The target is a NifB/NifX family molybdenum-iron cluster-binding protein from Bacteroidota.

Target sequence: MKIAIAASENHVKSQVDPHFGRCDWYCFFDTDTKQIEFVENTFRHHIEKAGCEAVDFMSGTGINIAIAGRFGSKVVEAFRANKIQMIVPEKAKTIEEIINQIK

Starting nanobody binder, numbered sequentially: QVQLQESGGGLVQPGGSLRLSCTASESLSDFYITGWYRQISGKERELVARIYGGNGRTDYSDSVKGRFTITRDNTKNTVYLQMNSLKRGDTAVYYCNAGRVVSKRPEEIWGQGTQVTVSS

Predicted starting complex, target first:
């Protein structure tokens, strides 16, 4: 299972970002291999298209689950169409805390 | 550096068919998305079709849906655009496009373009 986590910085002690489409980084976690990778969200600079471009990127990576503090309505619509589950943590958490809860 | 080479453009009558090819210099498995855009003279470049990495899902613009088919052959590192029932409004330069992650950054790559002309 592949998981994308919106991240404020490119390390596991950073916070889950409140905005999926405008976060600075995405943390990818593979629950089978336990691999963790960070990818810069270069799409955040494309003001009108940031969410749509991030969705296109995520759809191409084969993730099953996306985690962020909030998802915009267009992102929600696209992720439902692509069968990507969206999770909003109940309280502020670090990337490390999310990963440890899944392990 | 990764390069995209388009071929298959040309002159065709309305109602005719063409198949465009886009060959990548590296494995297609490294790309999260590949596709075709076109630029009609006097207009901005627009999406025609795209195919996602991994599962091979496809998207088409409304103007080509049902007439054009995008496919991918990973063994030849080639993406195809089969264009059927061509109309004069399909006349454009067609560009291959792909995205991959390099050094933790998504990057976009474009081919040089191939001309498709639909004229009687």
């Amino acid at each position: 299972m592949k998981i994308a986590i919106a991240a404020s910085e490119n390390h596991v002690k950073s916070q889950v970002d409140p905005h999926f489409g405008r976060c600075d980084w995405y943390c990818f976690f593979d629950t089978d291999t336990k691999q963790i990778e960070f990818v810069e969200n270069t799409f955040r600079h494309h003001i009108e298209k940031a969410g749509c471009e991030a969705v296109d990127f995520m759809s191409g990576t084969g993730i099953n689950i996306a985690i962020a503090g909030r998802f915009g309505s267009k992102v929600v619509e696209a992720f439902r169409a692509n069968k990507i589950q969206m999770i909003v943590p109940e309280k502020a958490k670090t990337i490390e805390e999310i990963i440890n809860q899944i392990k | 550096q990764v390069q995209l080479q388009e071929s298959g453009g040309g002159l065709v009558q309305p109602g005719g068919s063409l198949r465009l090819s886009c060959t990548a210099s590296e494995s297609l498995s490294d790309f999260y998305i590949t596709g075709w855009y076109r630029q009609i003279s006097g207009k901005e470049r627009e999406l025609v079709a795209r195919i996602y990495g991994g599962n091979g899902r496809t998207d088409y613009s409304d103007s080509v849906k049902g007439r054009f088919t995008i496919t991918r052959d990973n063994t030849k590192n080639t993406v195809y655009l089969q264009m059927n029932s061509l109309k004069r409004g399909d006349t454009a330069v067609y560009y291959c496009n792909a995205g991959r992650v390099v050094s933790k950054r998504p990057e976009e790559i474009w081919g040089q373009g191939t001309q498709v002309t639909v004229s009687s």

All structures and changes in binding described here are computed, not measured.

Trial 1 changes binder Tyr32 to Glu, Arg50 to Lys, Gly53 to Ser and Val101 to Ile. On the target, Tyr32 packs against Phe57 and Gly60, Arg50 forms a salt bridge with Asp56, Gly53 grazes Gly60, and Val101 rests on Val39 and Phe57. The predicted outcome is a large decline in binding, and the starting design remains the template. No reliable pose emerges. A charge beside the target's Phe57 is plausibly costly, but any of the mutations could contribute.

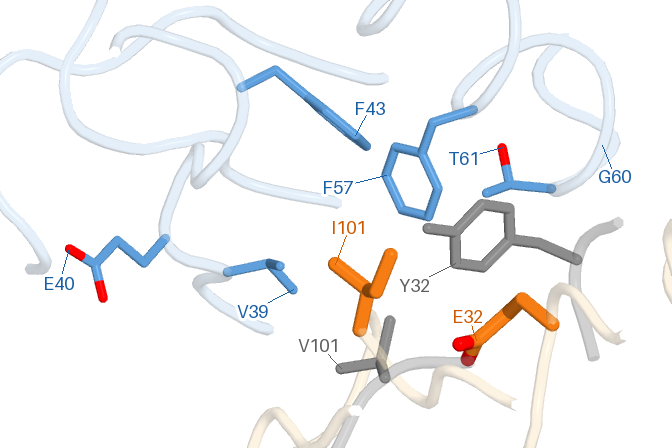
Val101 to Ile and Tyr32 to Glu near target Val39, Phe57 and Gly60, with old side chains gray, new ones orange and target residues blue. These views use one predicted model apiece and draw its polar contacts as dashes; the text counts only contacts that most of the models share.

Trial 2 mutates Arg105 to Tyr in the binder's CDR3 loop, replacing a residue that packs on target Glu40 and Thr42 and pairs with the Glu40 charge. The mutation appears highly detrimental to predicted binding, and the complex has no dependable structure. Tyrosine cannot form the salt bridge, which suggests that a positive charge matters here.

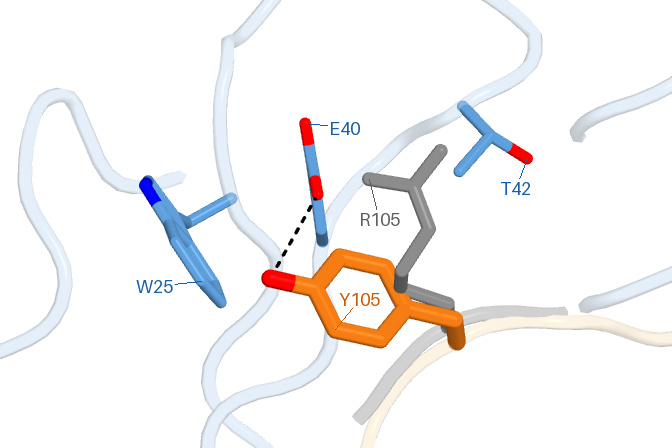
Arg105 to Tyr with target Trp25, Glu40 and Thr42.

Trial 3 combines binder Tyr52 to Trp, Gly54 to Ser, Arg57 to Ile and Lys104 to Tyr. Tyr52 hydrogen-bonds to target Asp56 and packs on Asp56, Ser59 and Gly60, while Gly54 brushes Gly60 and Arg57 hydrogen-bonds to Asn82. Lys104 lies on target Trp25 and makes a backbone hydrogen bond with Glu40. Computationally, this binder compares very unfavorably with the template. Its placement is uncertain, so the loss cannot be traced to a particular contact.

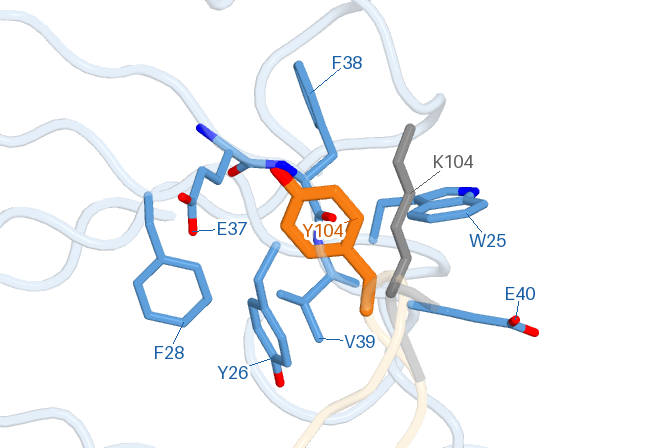
Lys104 to Tyr, overlaid on the template's pose, near target Trp25, Phe38 and Glu40.

Trial 4 changes binder Tyr32 to Asn and Pro106 to Ser. Tyr32 covers target Phe57 and Gly60, and Pro106 sits against Val39, Thr42, Phe43 and Phe57. The pair sharply weakens predicted affinity and leaves no trustworthy pose. Both mutations exchange a ring for a small polar group, probably leaving this largely hydrophobic patch poorly covered.

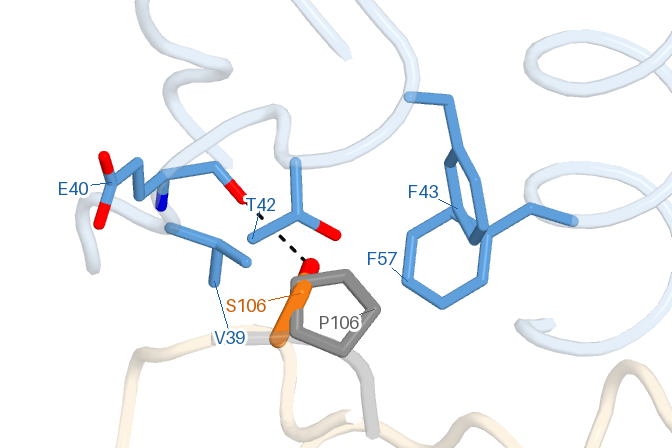
Pro106 to Ser with target Val39, Thr42, Phe43 and Phe57.

Trial 5 changes the same residues, both in contact with target Phe57, taking Tyr32 to Leu and Pro106 to Asp. With these mutations, the binder is expected to be much weaker than the template. Its position is again unresolved. Aspartate would bring a charge to a nonpolar surface and remove proline's restraint on the loop, although the leucine may also be responsible.

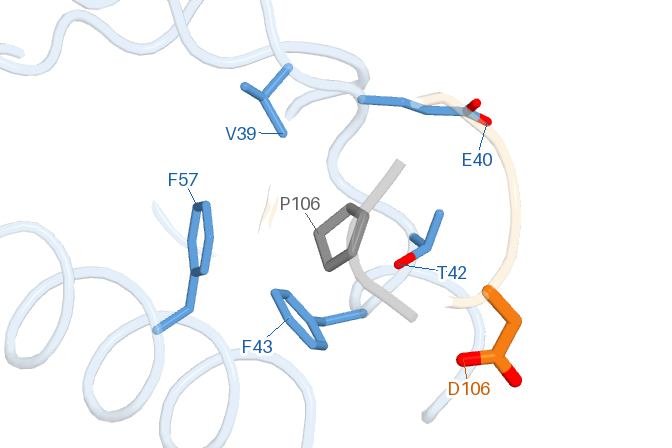
Pro106 to Asp, overlaid on the template's pose, near target Val39, Phe43 and Phe57.

Trial 6 mutates Tyr52 to Leu in the binder's CDR2 loop, where the tyrosine hydrogen-bonds to target Asp56 and lies along Asp56, Ser59 and Gly60. The variant is a comparable binder in the prediction, and the template is unchanged. Leucine keeps the packing on Ser59 and Gly60 but loses contact with Asp56, so the hydrogen bond seems dispensable.

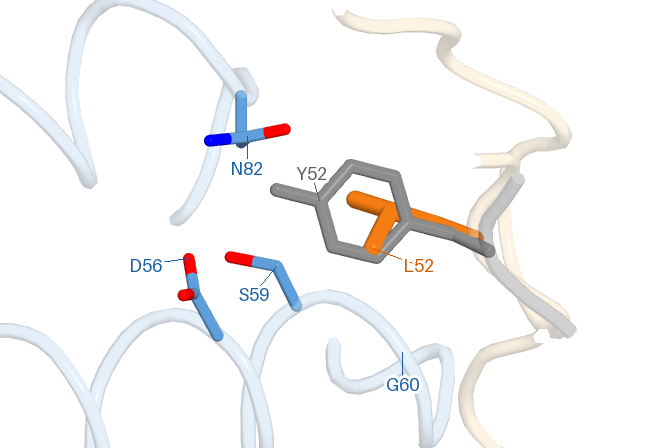
Tyr52 to Leu with target Asp56, Ser59 and Gly60.

Trial 7 changes binder Tyr32 to Gln, Tyr52 to Phe, Gly54 to Lys and Arg57 to Tyr. The original residues meet the target at Phe57 and Gly60 (Tyr32), Asp56, Ser59 and Gly60 (Tyr52), Gly60 only lightly (Gly54), and Asn82 (Arg57). The computed outcome is a steep decline in binding. No credible pose is available to separate the effects, though this is another variant that gives up the ring at binder position 32.

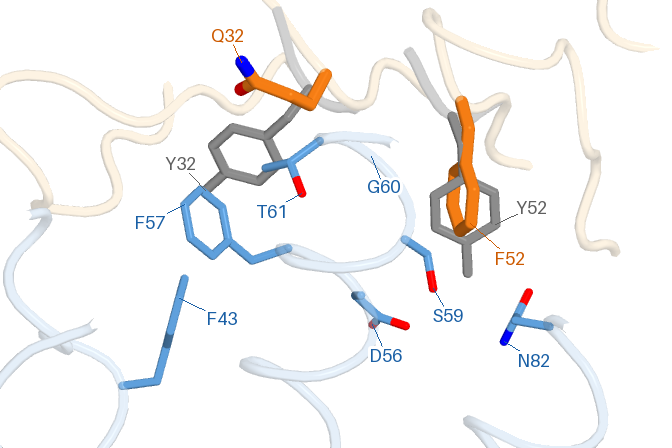
Tyr52 to Phe and Tyr32 to Gln, overlaid on the template's pose, near target Asp56, Phe57 and Gly60.

Trial 8 tests binder Tyr52 to Phe alone, removing the hydroxyl that bonds to target Asp56. The mutation appears beneficial to predicted binding and enters the template. Phenylalanine preserves the packing on Asp56, Ser59 and Gly60, whereas leucine kept only part of it. The ring probably provides the useful contact with this target helix, and the hydroxyl's bond may not repay the cost of shedding water.

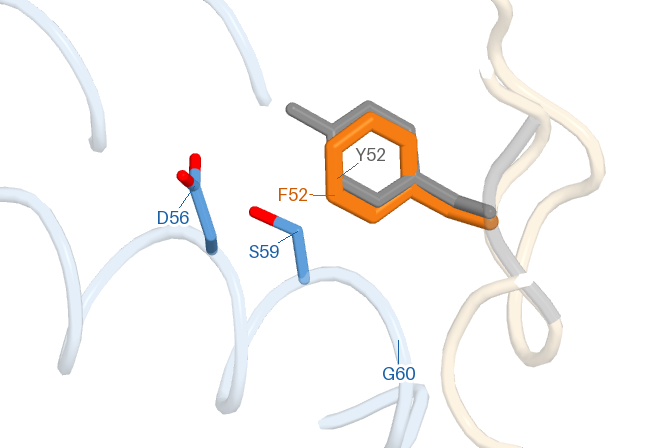
Tyr52 to Phe with target Asp56, Ser59 and Gly60.

Trial 9 combines binder Gly53 to Val, Gly56 to Asp, Gly99 to Arg and Lys104 to Arg. Gly53 skims target Gly60, Gly56 and Gly99 have no stable contact, and Lys104 engages target Trp25 and the Glu40 backbone. Computationally, this binder compares favorably with the template, and all four mutations are carried forward. The new residues make the same contacts as the old ones. Elsewhere, binder Ile33 now packs on target Asp56 and binder Asn55 hydrogen-bonds to the backbone of target Ser59, while binder Arg57 loses its bond to Asn82. Replacing glycines may stiffen the loops in a suitable shape, but no individual mutation can be credited.

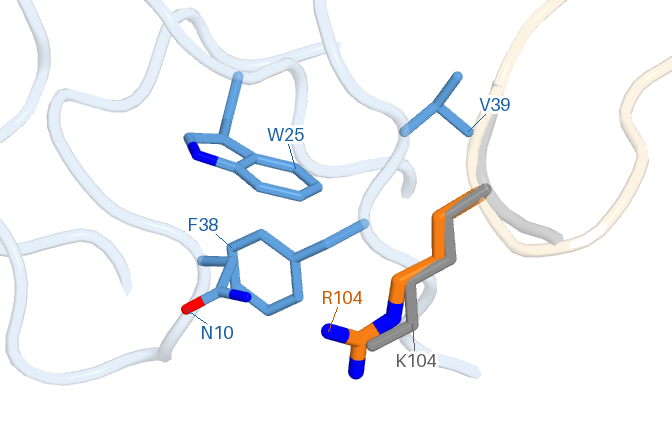
Lys104 to Arg with target Asn10, Trp25, Phe38 and Val39.

Trial 10 changes binder Gly54 to Arg and Asn55 to Tyr. In the template, the Gly54 backbone hydrogen-bonds to that of target Gly60, and Asn55 bonds to the backbone of target Ser59. The pair greatly weakens modelled affinity, and no convincing pose remains. Bulky side chains probably prevent the close approach to the end of the helix that these bonds require.

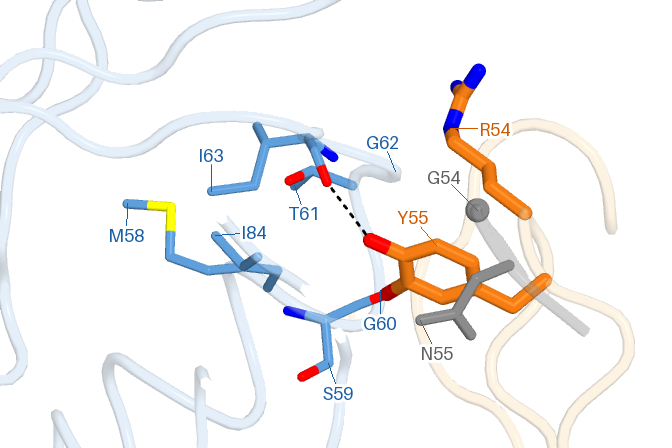
Gly54 to Arg and Asn55 to Tyr with target Ser59, Gly60, Thr61 and Gly62.

Trial 11 mutates binder Ile33 to Leu and Arg57 to Glu. Ile33 packs on target Asp56, and Arg57 lies near the similarly charged target Lys83. Carrying both mutations, the binder is predicted to be far weaker than the template. Leu33 has no lasting contact, and Glu57 only grazes target Asn82. Removing the apparent repulsion therefore does not rescue the variant, and either the lost packing or the charge reversal could be at fault.

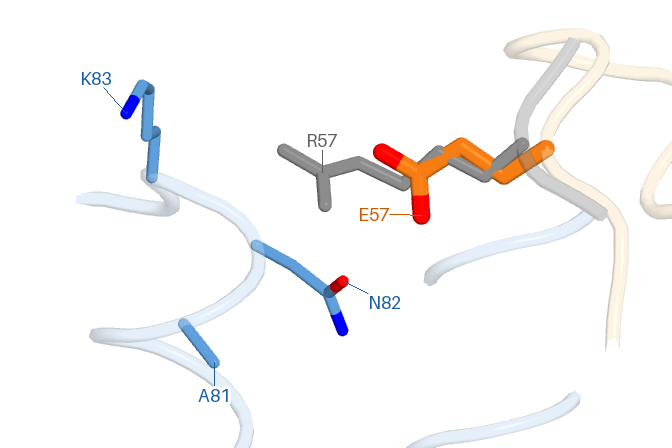
Arg57 to Glu with target Ala81, Asn82 and Lys83.

Trial 12 changes binder Ser103 to Asn, at a CDR3 position with no steady target contact. The variant is on a par with the template in predicted binding and is not adopted. Asn103 also stays clear of the target, which probably explains the tolerance. Binder Arg57 regains its hydrogen bond to target Asn82 without evident benefit.

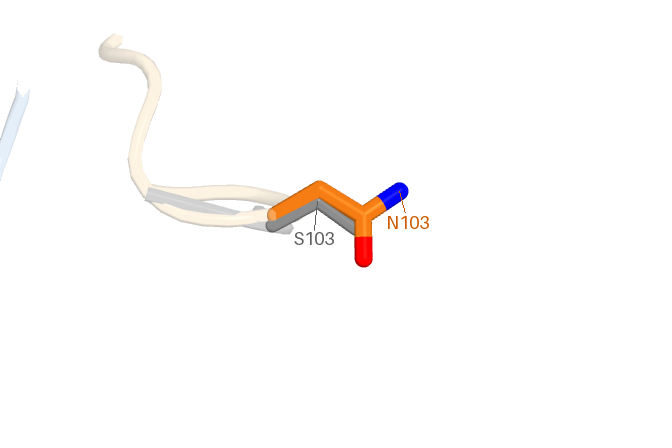
Ser103 to Asn, with no target residue close enough to be drawn.

Trial 13 mutates binder Gly54 to Met, at the residue whose backbone bonds to target Gly60. The predicted outcome is a large decline in binding. Methionine packs on target Thr61, and binder Arg99 gains a salt bridge with target Asp56, but the hydrogen bonds to the Gly60 and Ser59 backbones disappear. Glycine likely permits a turn or a close fit that a side chain disrupts, consistent with the losses in the variants containing Ser, Lys or Arg here.

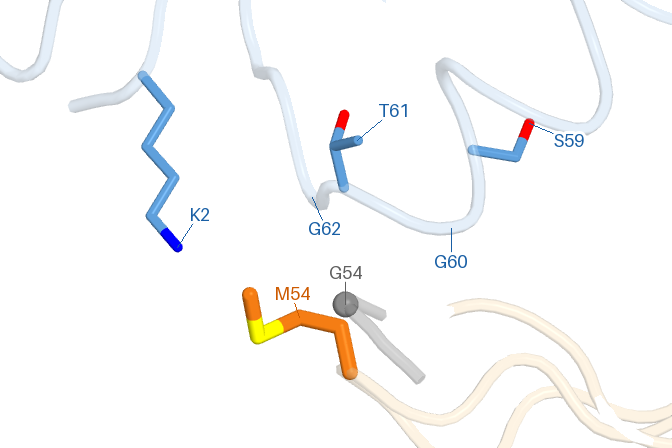
Gly54 to Met with target Ser59, Gly60, Thr61 and Gly62.

Trial 14 combines binder Thr34 to Ile, Phe52 to Tyr, Arg57 to Lys and Thr58 to Ile. Neither threonine holds a target contact, Phe52 packs on target Asp56, Ser59 and Gly60, and Arg57 is near target Lys83. The set appears inconsequential for computed binding, and the template stands. Tyr52 keeps the packing and restores the hydrogen bond to Asp56, Lys57 bonds to Asn82, and the isoleucines stay off the target. The added bonds bring no net gain, although opposing effects could be cancelling.

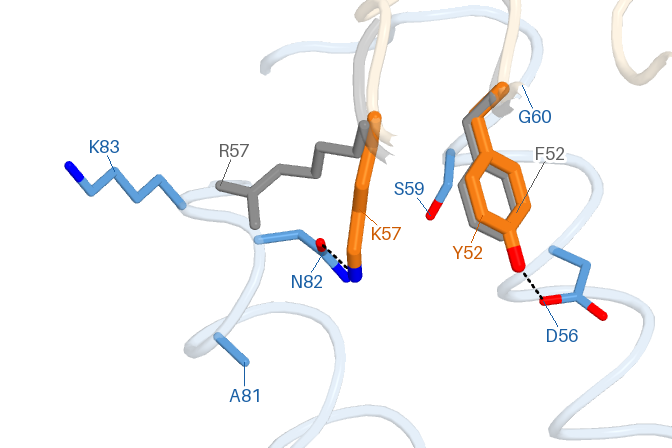
Phe52 to Tyr and Arg57 to Lys with target Asp56, Ser59, Gly60 and Asn82.

Trial 15 changes binder Phe52 to Tyr, Val53 to Gly, Val101 to Ile and Val102 to Phe. Phe52 lies along target Asp56, Ser59 and Gly60, Val53 brushes Gly60, Val101 packs on Val39 and Phe57, and Val102 makes no consistent contact. Computationally, this binder falls far below the template and lacks a well-defined pose. The first two mutations restore starting residues, so crowding in CDR3 is a plausible cause. Ile101 also features in the loss in trial 1, but is never tested alone.

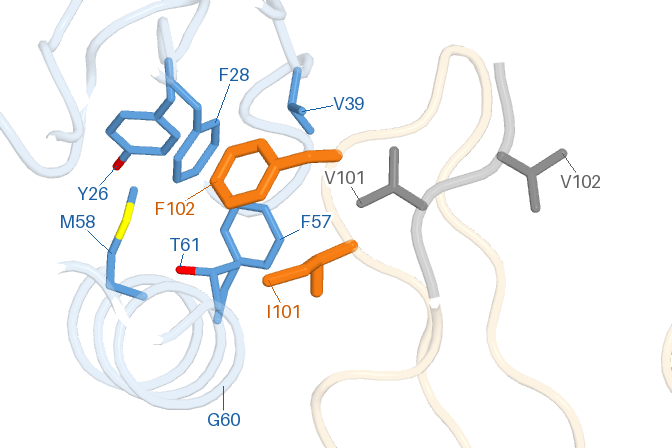
Val101 to Ile and Val102 to Phe, overlaid on the template's pose, near target Val39, Phe57 and Thr61.

Trial 16 mutates binder Asp30 to Asn and Val102 to His, replacing residues without stable target contacts. The pair improves predicted affinity and joins the template. Neither new residue engages the target steadily. Binder Arg57 recovers its bond to target Asn82, as it did without benefit in trial 12, and binder Pro106 loses its packing on target Phe57. These contacts do not explain the gain.

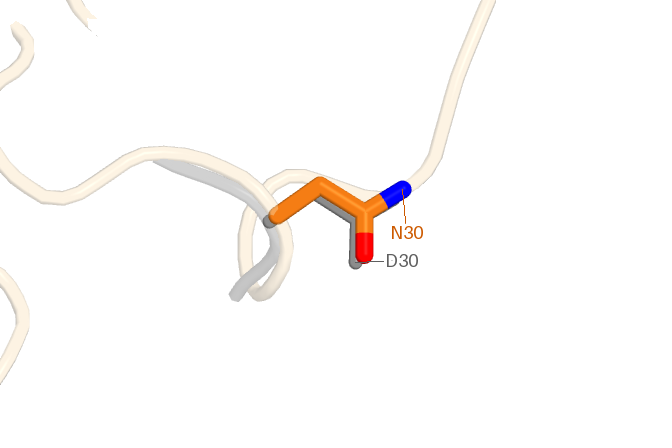
Asp30 to Asn, with no target residue close enough to be drawn.

Trial 17 changes Tyr32 to Leu in the binder's CDR1 loop, where the ring now packs on target Phe57, Gly60 and Thr61. With this mutation, the binder is expected to be much weaker than the template. No reliable pose is found. Hydrophobicity alone seems insufficient, and the broad, flat tyrosine probably covers this surface in a way that leucine cannot. The same reasoning fits the earlier variants containing Glu, Asn or Gln.

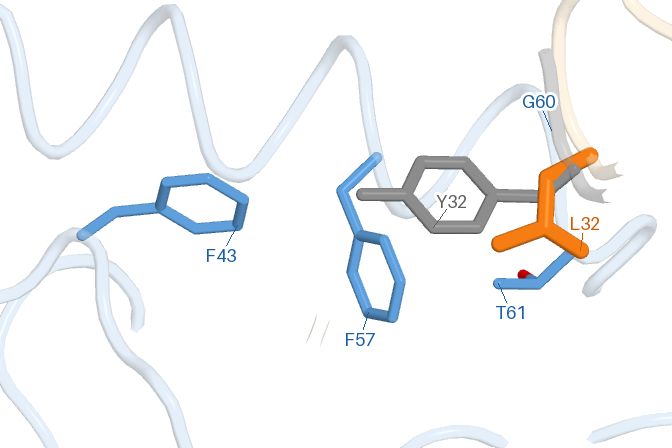
Tyr32 to Leu with target Phe43, Phe57, Gly60 and Thr61.

Trial 18 mutates binder Thr34 to Ile and Arg100 to Tyr, both at positions without persistent target contact. The variant is a comparable binder in the prediction and is not retained. Binder Pro106 gains packing on target Thr42, but the new side chains remain outside the interface, which likely accounts for the neutral result.

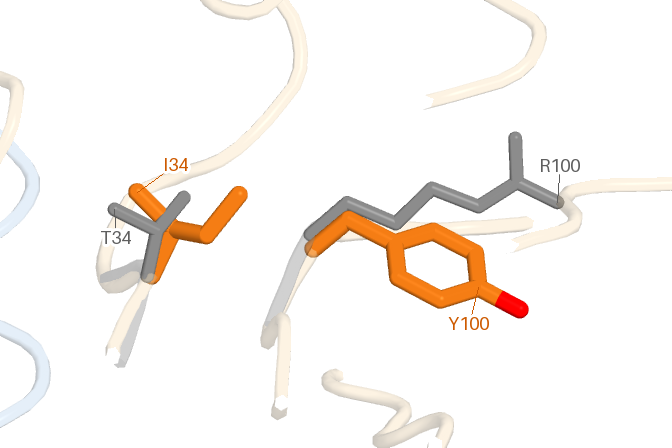
Thr34 to Ile and Arg100 to Tyr, with no target residue close enough to be drawn.

The best design is the template from trial 16, which has a confidently modelled interface and is predicted to bind far better than the start. It carries Asp30 to Asn, Tyr52 to Phe, Gly53 to Val, Gly56 to Asp, Gly99 to Arg, Val102 to His and Lys104 to Arg.

Final sequence: QVQLQESGGGLVQPGGSLRLSCTASESLSNFYITGWYRQISGKERELVARIFVGNDRTDYSDSVKGRFTITRDNTKNTVYLQMNSLKRGDTAVYYCNARRVHSRRPEEIWGQGTQVTVSS

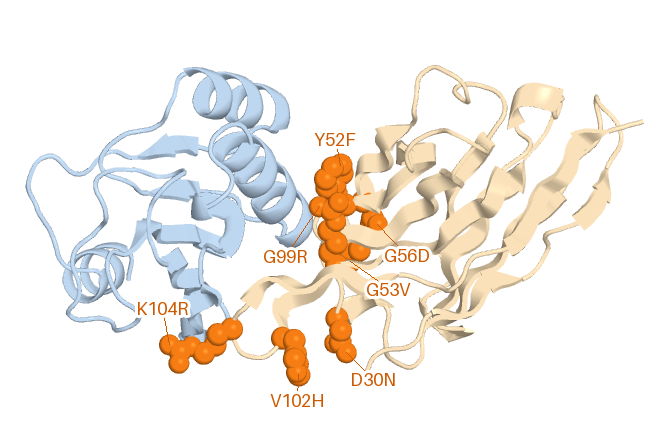
The final complex, with the target pale blue, the binder pale orange and side chains that differ from the start as orange spheres.

Against this target, the predictions favor a binder with aromatic rings along the helix spanning target Asp56 to Thr61: Tyr32 over Phe57, Gly60 and Thr61, and Phe52 over Asp56, Ser59 and Gly60. They favor glycine at binder position 54, whose backbone bonds to target Gly60, and a positive Arg105 opposite target Glu40. These preferences rest on single mutations.

Other features of the favored interface are not tested in isolation. Compact, nonpolar binder Val101 and Pro106 cover target Val39, Phe43 and Phe57, while binder Arg50 and Ile33 meet target Asp56. Binder Asn55 bonds to the target's Ser59 backbone, and binder Arg104 lies on target Trp25 with its backbone bonded to Glu40. The predictions argue against losing the ring at binder position 32, adding bulk at 54 or replacing the charge at 105, and more tentatively against polar residues at 106. Extra side-chain hydrogen bonds from binder positions 52 and 57 bring no dependable predicted gain.